# Reading a minibinder interface on a MIP18 family-like domain

The target is a MIP18 family-like domain-containing protein, and the binder is a helical minibinder of 93 residues.

Target sequence: MKSRCQGRLKAGGNIKKSKATREKLLKALKNVPDPELGISIVDLGLVYDVKINQQGQVEVLMTLTTMGCPLFDLIRDPVEATLMKIKGVKNVTVNLTFEPPWSVERMTEEAKVKLGFF

Starting binder: SKEKMLKMIDIQMEKAEDYVDENIEKLKEEGGNEELYFRIISRLTVQKEVIIEKAEKEDDEEIKEKLIKLADKEEEHIDRVEDVYEEIVEANN

The two are predicted to dock like this:
């Protein structure tokens, strides 16, 4: 059975029925802090891409400031939990990449001010 | 003001050293907590990169030179934490 033929789905698919958009996903991710810095992973420039398909499957492509697998685990769970609260999200996959490596140019000016110094 | 900025950089250098000293002690006490190690390295790396960028954009040569020195010190801190962690890991084997 095609997903467009299931139950209450309308002909033409999901035109404007989804409440989750790239913008909403990114806004939610601004609430996920880096575990050491306490700064949003979005404001740190750790989120490279976020997308959602018609089936409500979300993919997040992100990096870390240094290659530390334990840090990814600390960020992945809050990312998944935060995005799963958004209407229209059915599952979330978070993918780690270091290509390209993170760079300071990806930080917002607000993040640089908040980091400030110690 | 220039005087305020130079003093702020001095304060940051002291705070960074205190942060590193404290967290090296935690690493030793916890026997090489890998999560803590990467959290320390992540903070020092981001702070170093922000300081380098600030130095690159700085027009005042005295402030710029001090920012470069602060960035160099942060690199030394990273090396020091890495060395301590490697010693702990080797001792555990």
């Amino acid at each position: 059975m095609k997903s467009r033929c299931q139950g209450r789905l309308k002909a033409g698919g999901n035109i404007k029925k989804s409440k989750a958009t790239r913008e909403k996903l990114l806004k939610a991710l601004k609430n996920v802090p880096d575990p050491e810095l306490g700064i949003s992973i979005v404001d740190l420039g750790l989120v490279y891409d976020v997308k959602i398909n018609q089936q409500g499957q979300v993919e997040v492509l992100m990096t870390l400031t240094t290659m530390g697998c334990p840090l990814f685990d600390l960020i992945r769970d809050p990312v998944e939990a935060t995005l799963m609260k958004i209407k229209g999200v059915k599952n979330v996959t978070v993918n780690l990449t270091f290509e390209p490596p993170w760079s300071v140019e990806r930080m917002t000016e607000e993040a640089k001010v908040k980091l400030g110094f110690f | 003001s220039k005087e305020k900025m130079l003093k702020m950089i001095d304060i940051q250098m002291e705070k960074a050293e205190d942060y590193v000293d404290e967290n090296i002690e935690k690493l030793k006490e916890e026997g090489g907590n890998e999560e803590l190690y990467f959290r320390i390295i992540s903070r020092l790396t981001v702070q170093k990169e922000v300081i380098i960028e600030k130095a690159e954009k700085e027009d005042d040569e005295e402030i710029k030179e001090k920012l470069i020195k602060l960035a160099d010190k942060e690199e030394e801190h990273i090396d020091r934490v890495e060395d301590v962690y490697e010693e702990i890991v080797e001792a555990n084997n």

The site on the target spans loops around Glu36 and Thr65, helical stretches around Leu71 and Val104, and a tail ending in Phe117 and Phe118. The binder meets it mainly with its second helix, flanked by the first and third.

Every structure and effect here comes from comparing computed models, with nothing measured. Each mutant is built on the template, the best design so far, and judged against it.

## Y19F+F38N+V46Y+V50I

How do these replacements affect the predicted favourability of binding?

Prediction: It falls sharply.

The mutant cannot be placed reliably, so the template is the only guide. There, binder Tyr19 hydrogen-bonds to target Glu36, and binder Phe38 covers target Met67 through Pro70 and Leu71. Binder Val46 and Val50 both touch target Met107. Losing the hydroxyl, losing the ring or crowding position 46 could each be responsible.

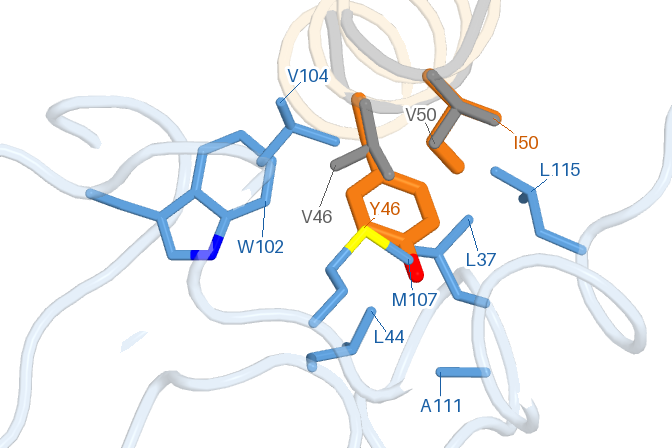
V46Y and V50I laid onto the template's pose near target Leu37, Trp102 and Met107, with old side chains gray, new ones orange and target residues blue. These views use one predicted model apiece and draw its polar contacts as dashes; the text follows the consensus of the predictions, so the two can differ.

## Q12N+L44M

Does this version improve on the template's modelled binding?

Prediction: No, binding declines.

Binder Asn12 keeps glutamine's contacts with target Phe117 and the Phe118 backbone, while Met44 gives up a marginal touch on that tail. Further away, binder Arg43 loses its hydrogen bond to the target's Glu36 backbone, hinting at a shifted fit.

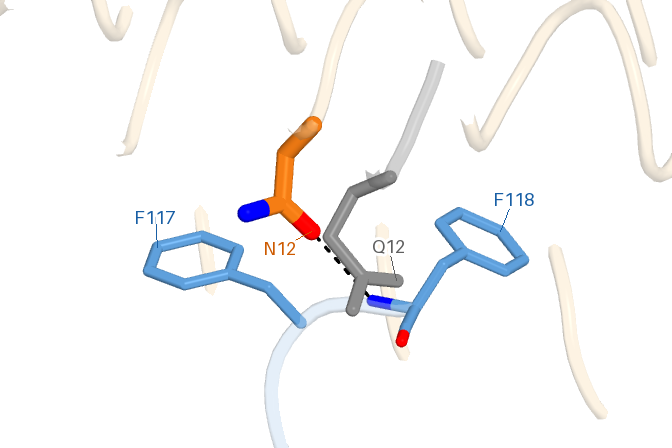
Q12N beside target Phe117 and Phe118.

## K15E+A16S

What verdict describes the expected binding consequence?

Prediction: None.

Both first-helix positions let go of target Phe118 on becoming glutamate and serine. Their original contacts therefore seem dispensable. The template stays.

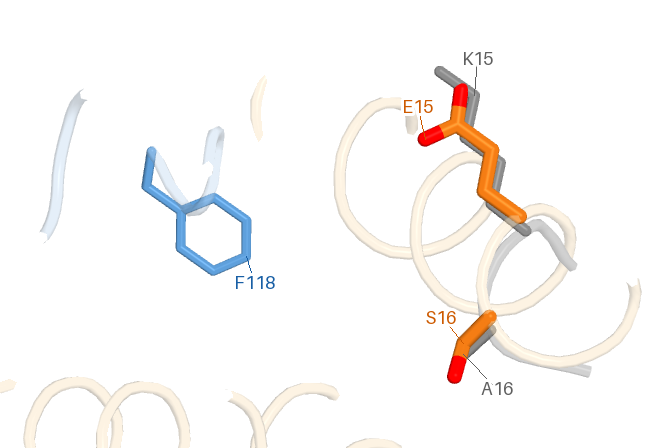
K15E and A16S near target Phe118.

## Q12L+Q47F+E49A+V50I

Does this mutant have better predicted affinity than the template?

Prediction: Yes, better affinity, and it becomes the template.

Binder Phe47 keeps glutamine's contact with target Leu115 and reaches Leu37 and Phe117 in place of Phe118. Binder Ile50 trades target Leu115 for Lys112 and Phe117. Binder Leu12 stays against target Phe117 without the old hydrogen bond, and Ala49 still meets target Trp102 and Val104. Nonpolar side chains plausibly suit this greasy surface, though the credit belongs to the set.

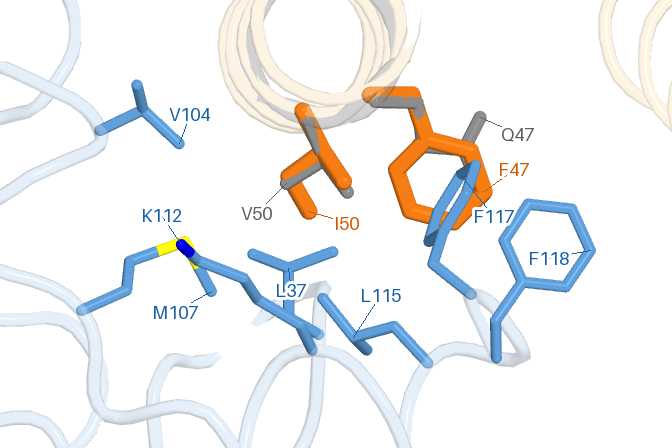
Q47F and V50I among target Leu37, Met107, Leu115 and Phe117.

## M8I+R39Q+A49Y+I50P

What happens to the computed favourability of binding here?

Prediction: It drops steeply.

No dependable complex emerges. Proline at binder position 50 probably disrupts the second helix where it meets target Val104 and Met107, and Tyr49 may crowd target Trp102. The other replacements alter the binder's contacts with target Phe118 and Glu36, so the cause is uncertain.

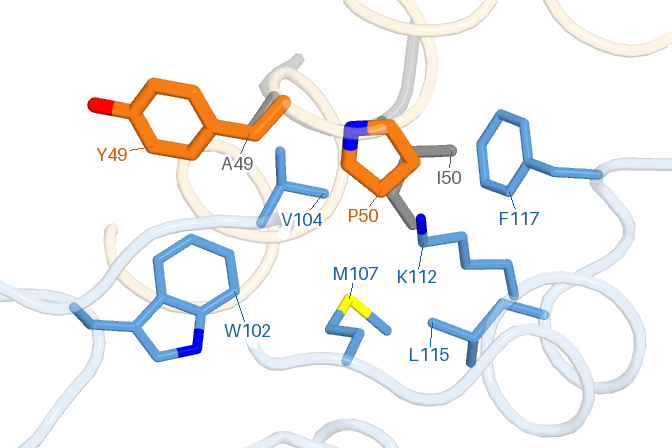
A49Y and I50P laid onto the template's pose near target Trp102, Val104 and Met107.

## E35R+R39S+S42Q+K54N

Compared with the template, is modelled binding improved?

Prediction: No, it weakens.

Binder Arg35 takes over the salt bridge to target Glu36 that Ser39 cannot make. Binder Gln42 hydrogen-bonds to target Asp34, abandoning serine's partner Thr65. Binder Asn54 loses lysine's salt bridge to target Glu109. The new polar links apparently fail to repay the losses.

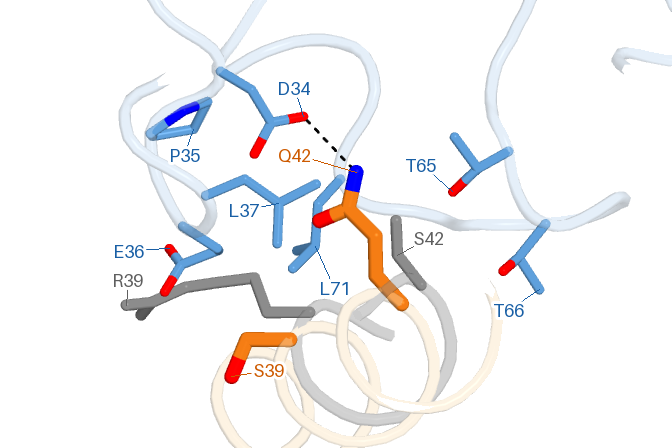
R39S and S42Q near target Asp34, Glu36 and Thr65.

## F38W+R39F+V46F+I50E

What is the expected effect on binding?

Prediction: Decline, and a large one.

The model finds no convincing arrangement. Binder Glu50 would put a charge beside target Val104, Met107 and Phe117, while Phe46 may overfill the space between target Leu37 and Trp102. The new rings at binder positions 38 and 39 cannot be judged separately.

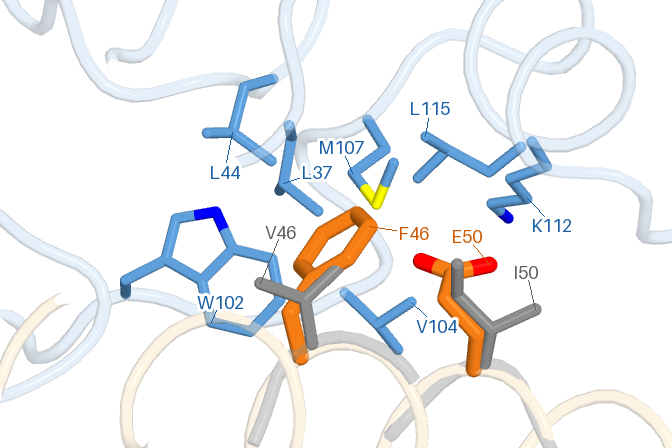
V46F and I50E laid onto the template's pose among target Leu37, Trp102 and Met107.

## Y19I+E35Y+F38A+S42Q

Do these replacements give better computed affinity?

Prediction: No, poorer affinity.

Binder Tyr35 adds contact with target Pro70, but Ala38 cannot reach target Met67 and Gly68 as the ring did. Binder Ile19 loses the hydrogen bond to target Glu36. Gln42 again swaps target Thr65 for Asp34, making it a shared suspect in both mutants that carry it.

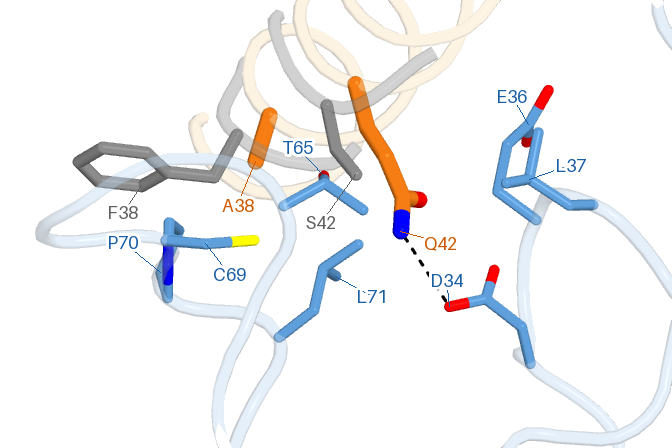
F38A and S42Q near target Asp34, Thr65, Pro70 and Leu71.

## I41R+T45S+F47R+K54R

How does the predicted favourability of binding respond?

Prediction: It goes far down.

Binder Arg47 loses phenylalanine's contacts with target Leu37 and Phe117, bringing a charge to a hydrophobic patch, which is probably costly. Binder Arg41 leaves target Thr66, Arg54 drops the salt bridge to target Glu109, and Ser45 remains marginal.

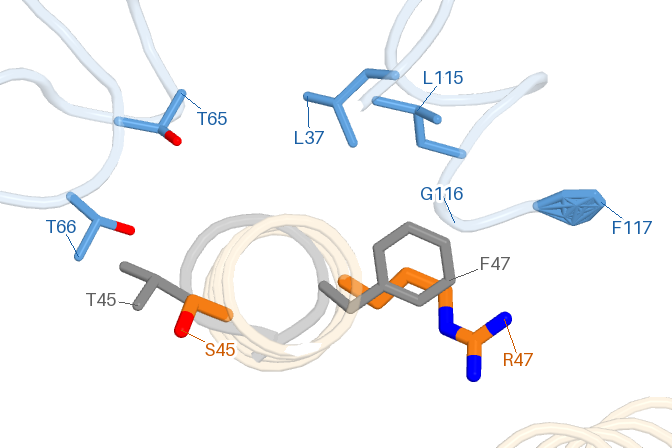
T45S and F47R near target Leu37, Thr66, Leu115 and Phe117.

## E35L+I51A

Is this version modelled to bind better than the template?

Prediction: Yes, binding improves, and this is the new template.

Where glutamate met only target Leu74, binder Leu35 also lies against Pro70 and Leu71, a natural match for its nonpolar side chain. Binder Ala51 largely withdraws from target Phe117, while binder Lys54 now touches that ring. The smaller side chain may let the tail settle, but either replacement could drive the gain.

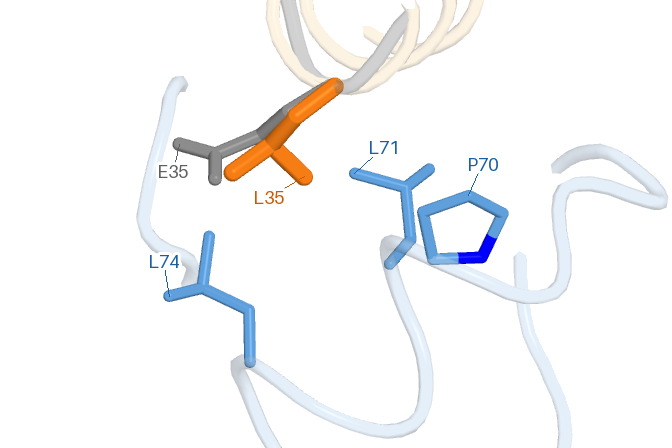
E35L beside target Pro70, Leu71 and Leu74.

## E34I+A51F

Which word sums up the expected change in binding?

Prediction: Decline.

Binder Ile34 meets target Pro70 just as glutamate did, and Phe51 restores contact with target Phe117. However, binder Ile9 and Leu12 lose contacts with target Phe118 and Gly116, respectively. The added bulk may displace the tail.

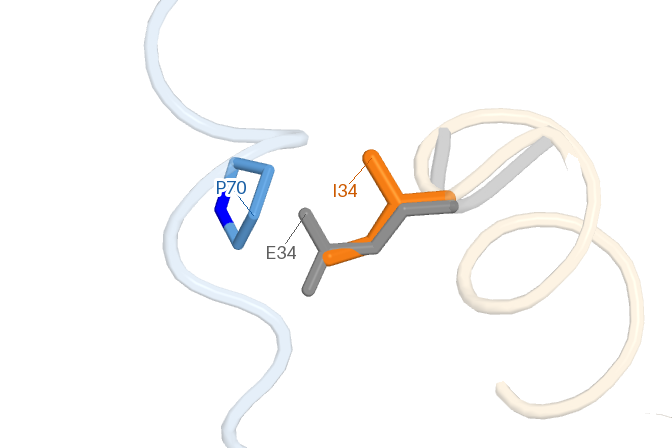
E34I beside target Pro70.

## L12T+R39E+A49L+K54R

Does this mutant surpass the template in predicted affinity?

Prediction: No, much poorer affinity.

Binder Glu39 turns a salt bridge with target Glu36 into a meeting of negative charges. Binder Thr12 loses leucine's hold on target Phe117, and Leu49 loses target Trp102. Binder Arg54 keeps its bridge to target Glu109 but approaches the positive Lys112. Repulsion and poorer packing may add up.

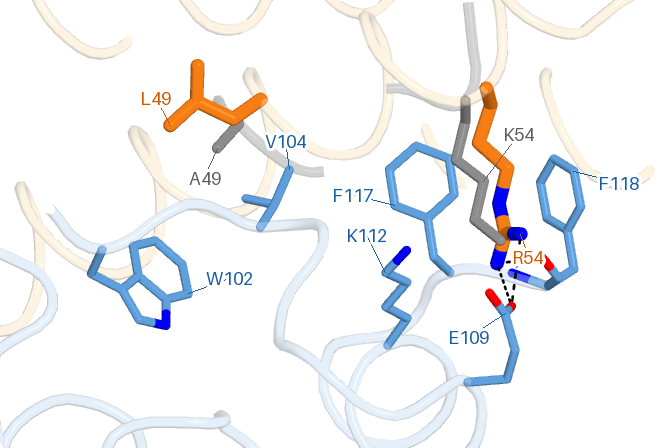
A49L and K54R near target Trp102, Val104, Glu109 and Lys112.

## E53A+L67E

What does this pair do to the computed favourability of binding?

Prediction: It goes down.

Binder Ala53 escapes glutamate's like-charge neighbour, target Glu109, but forfeits the salt bridge to target Lys112 and most contact with Val104. On the binder's third helix, Glu67 loses leucine's contact with target Phe118, as do binder Met5 and Ile9. Either loss could matter.

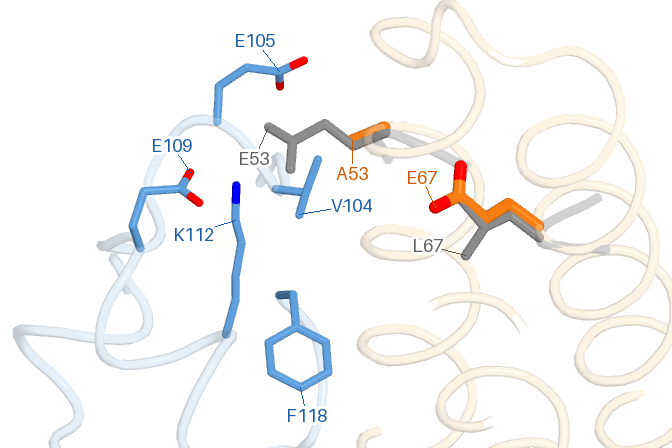
E53A and L67E near target Val104, Lys112 and Phe118.

## R39L+I41M

Set against the template, does modelled binding improve?

Prediction: No, binding is on a par, and the template stays.

Binder Leu39 lacks arginine's salt bridge but still touches target Glu36 and Leu71 and adds Pro35. Binder Met41 only grazes target Thr66, which isoleucine rested against. The bridge thus seems replaceable, perhaps by nonpolar contact.

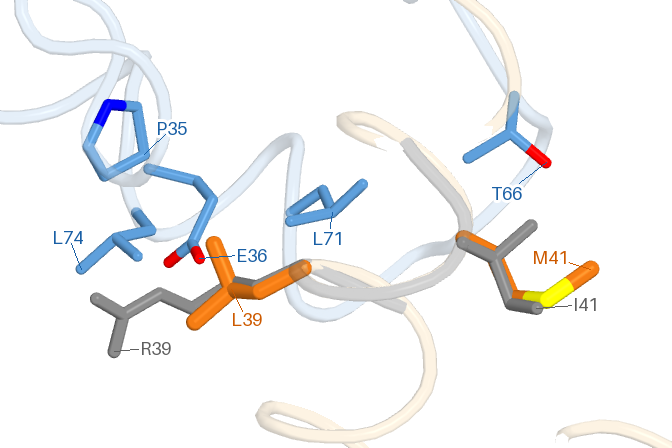
R39L and I41M near target Pro35, Glu36, Thr66 and Leu71.

## A49L+I50V+A51I+L70F

What verdict fits the expected binding consequence?

Prediction: Decline, by a wide margin.

Binder Leu49 again loses target Trp102. Binder Val50 trades target Lys112 and Phe117 for Leu115, and neither Ile51 nor Phe70 keeps hold of Phe117. Every replacement is hydrophobic, which suggests that shape matters as much as greasiness here.

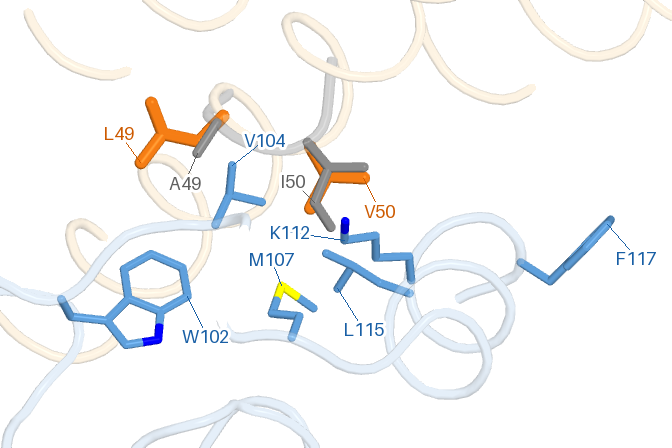
A49L and I50V among target Trp102, Val104, Leu115 and Phe117.

## L35E+F38Y

Does this pair give the binder better predicted affinity?

Prediction: No, about equal affinity, so neither replacement is kept.

Binder Tyr38 preserves phenylalanine's contacts, while Glu35 retreats from target Pro70 and Leu71 to Leu74 alone. Unless tyrosine compensates, Leu35 matters less than its extra contacts suggest, and I51A may have contributed to the earlier gain.

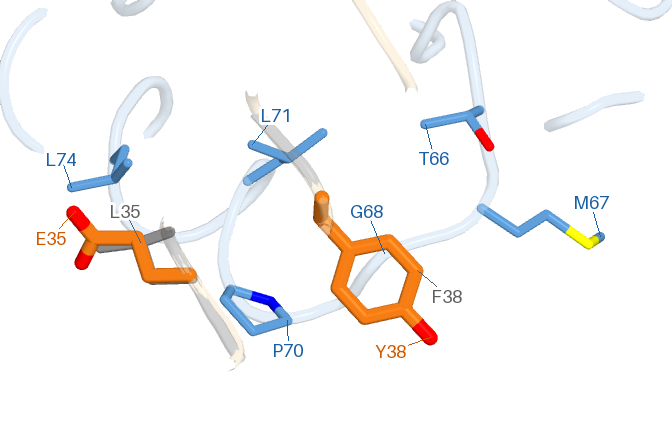
L35E and F38Y beside target Met67, Pro70, Leu71 and Leu74.

## F38Y+S42N

How is the computed favourability of binding affected?

Prediction: It is essentially unaffected, and the template stays.

Binder Tyr38 again stands in for phenylalanine. Binder Asn42 keeps the hydrogen bond to target Thr65 and adds contact with Leu71. Unlike the longer glutamine, asparagine appears short enough to keep serine's role.

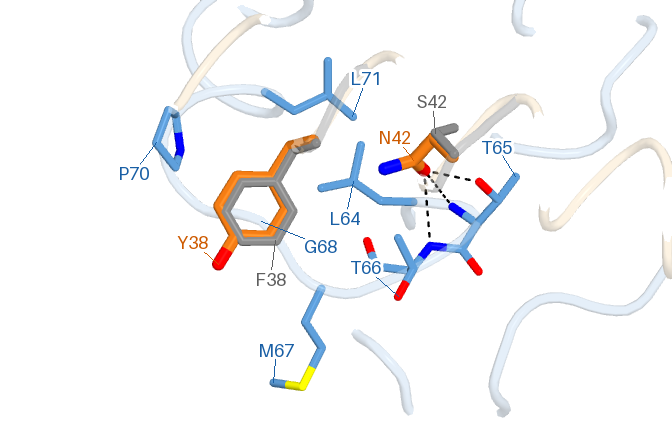
F38Y and S42N near target Thr65, Pro70 and Leu71.

## I9T+L12F+A49E+E53D

Does this version improve modelled binding over the template?

Prediction: No, binding declines.

Binder Thr9 nearly loses target Phe118, although Phe12 adds target Leu115. Binder Glu49 and Asp53 keep their predecessors' partners. A charge beside target Trp102 and Val104 may be unwelcome, but the contacts alone do not settle the cause.

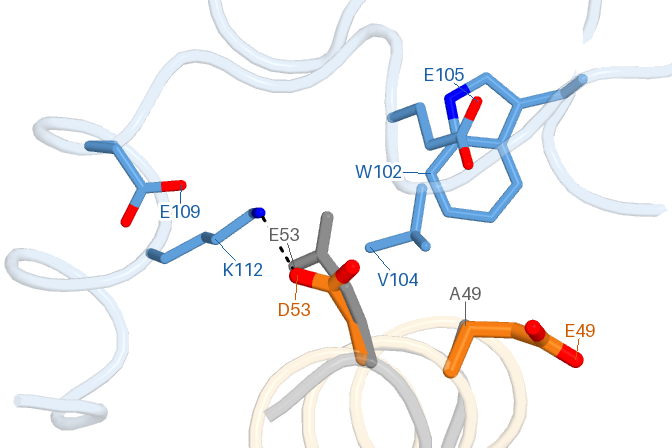
A49E and E53D near target Trp102, Val104 and Lys112.

## The resulting design

The best design overall carries Q12L+E35L+Q47F+E49A+V50I+I51A. Its modelled interface is confident, and it is predicted to bind far better than the starting binder.

Final binder: SKEKMLKMIDILMEKAEDYVDENIEKLKEEGGNELLYFRIISRLTVFKAIAIEKAEKEDDEEIKEKLIKLADKEEEHIDRVEDVYEEIVEANN

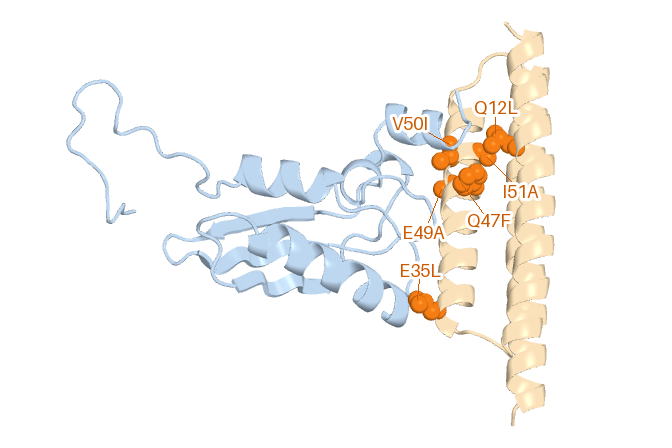
The final complex, with the target pale blue, the binder pale orange and side chains that differ from the start as orange spheres.

## What this target wants

The predictions favor a closely fitted hydrophobic centre on the binder's second helix. Val46, Phe47 and Ile50 together cover target Leu37, Met107, Leu115 and Phe117, with small alanines at binder positions 49 and 51. Nonpolar binder residues 5, 8, 9, 12, 67 and 70 surround the target's tail.

Along the same helix, the models favor phenylalanine or tyrosine at binder position 38 against target Pro70 and Leu71, and serine or asparagine at 42 to hydrogen-bond with target Thr65. Position 39 accepts arginine or leucine, and leucine at 35 fits without appearing essential. At the edges, the best design keeps binder Tyr19 paired with target Glu36, binder Glu53 with target Lys112, and binder Lys54 with target Glu109.

The predictions argue against aromatic rings at binder position 46, a charge at 47 or 50, proline at 50, extra bulk at 49 or 51, glutamine at 42 and a negative charge at 39. Each appeared alongside other replacements, so these cautions remain inferences.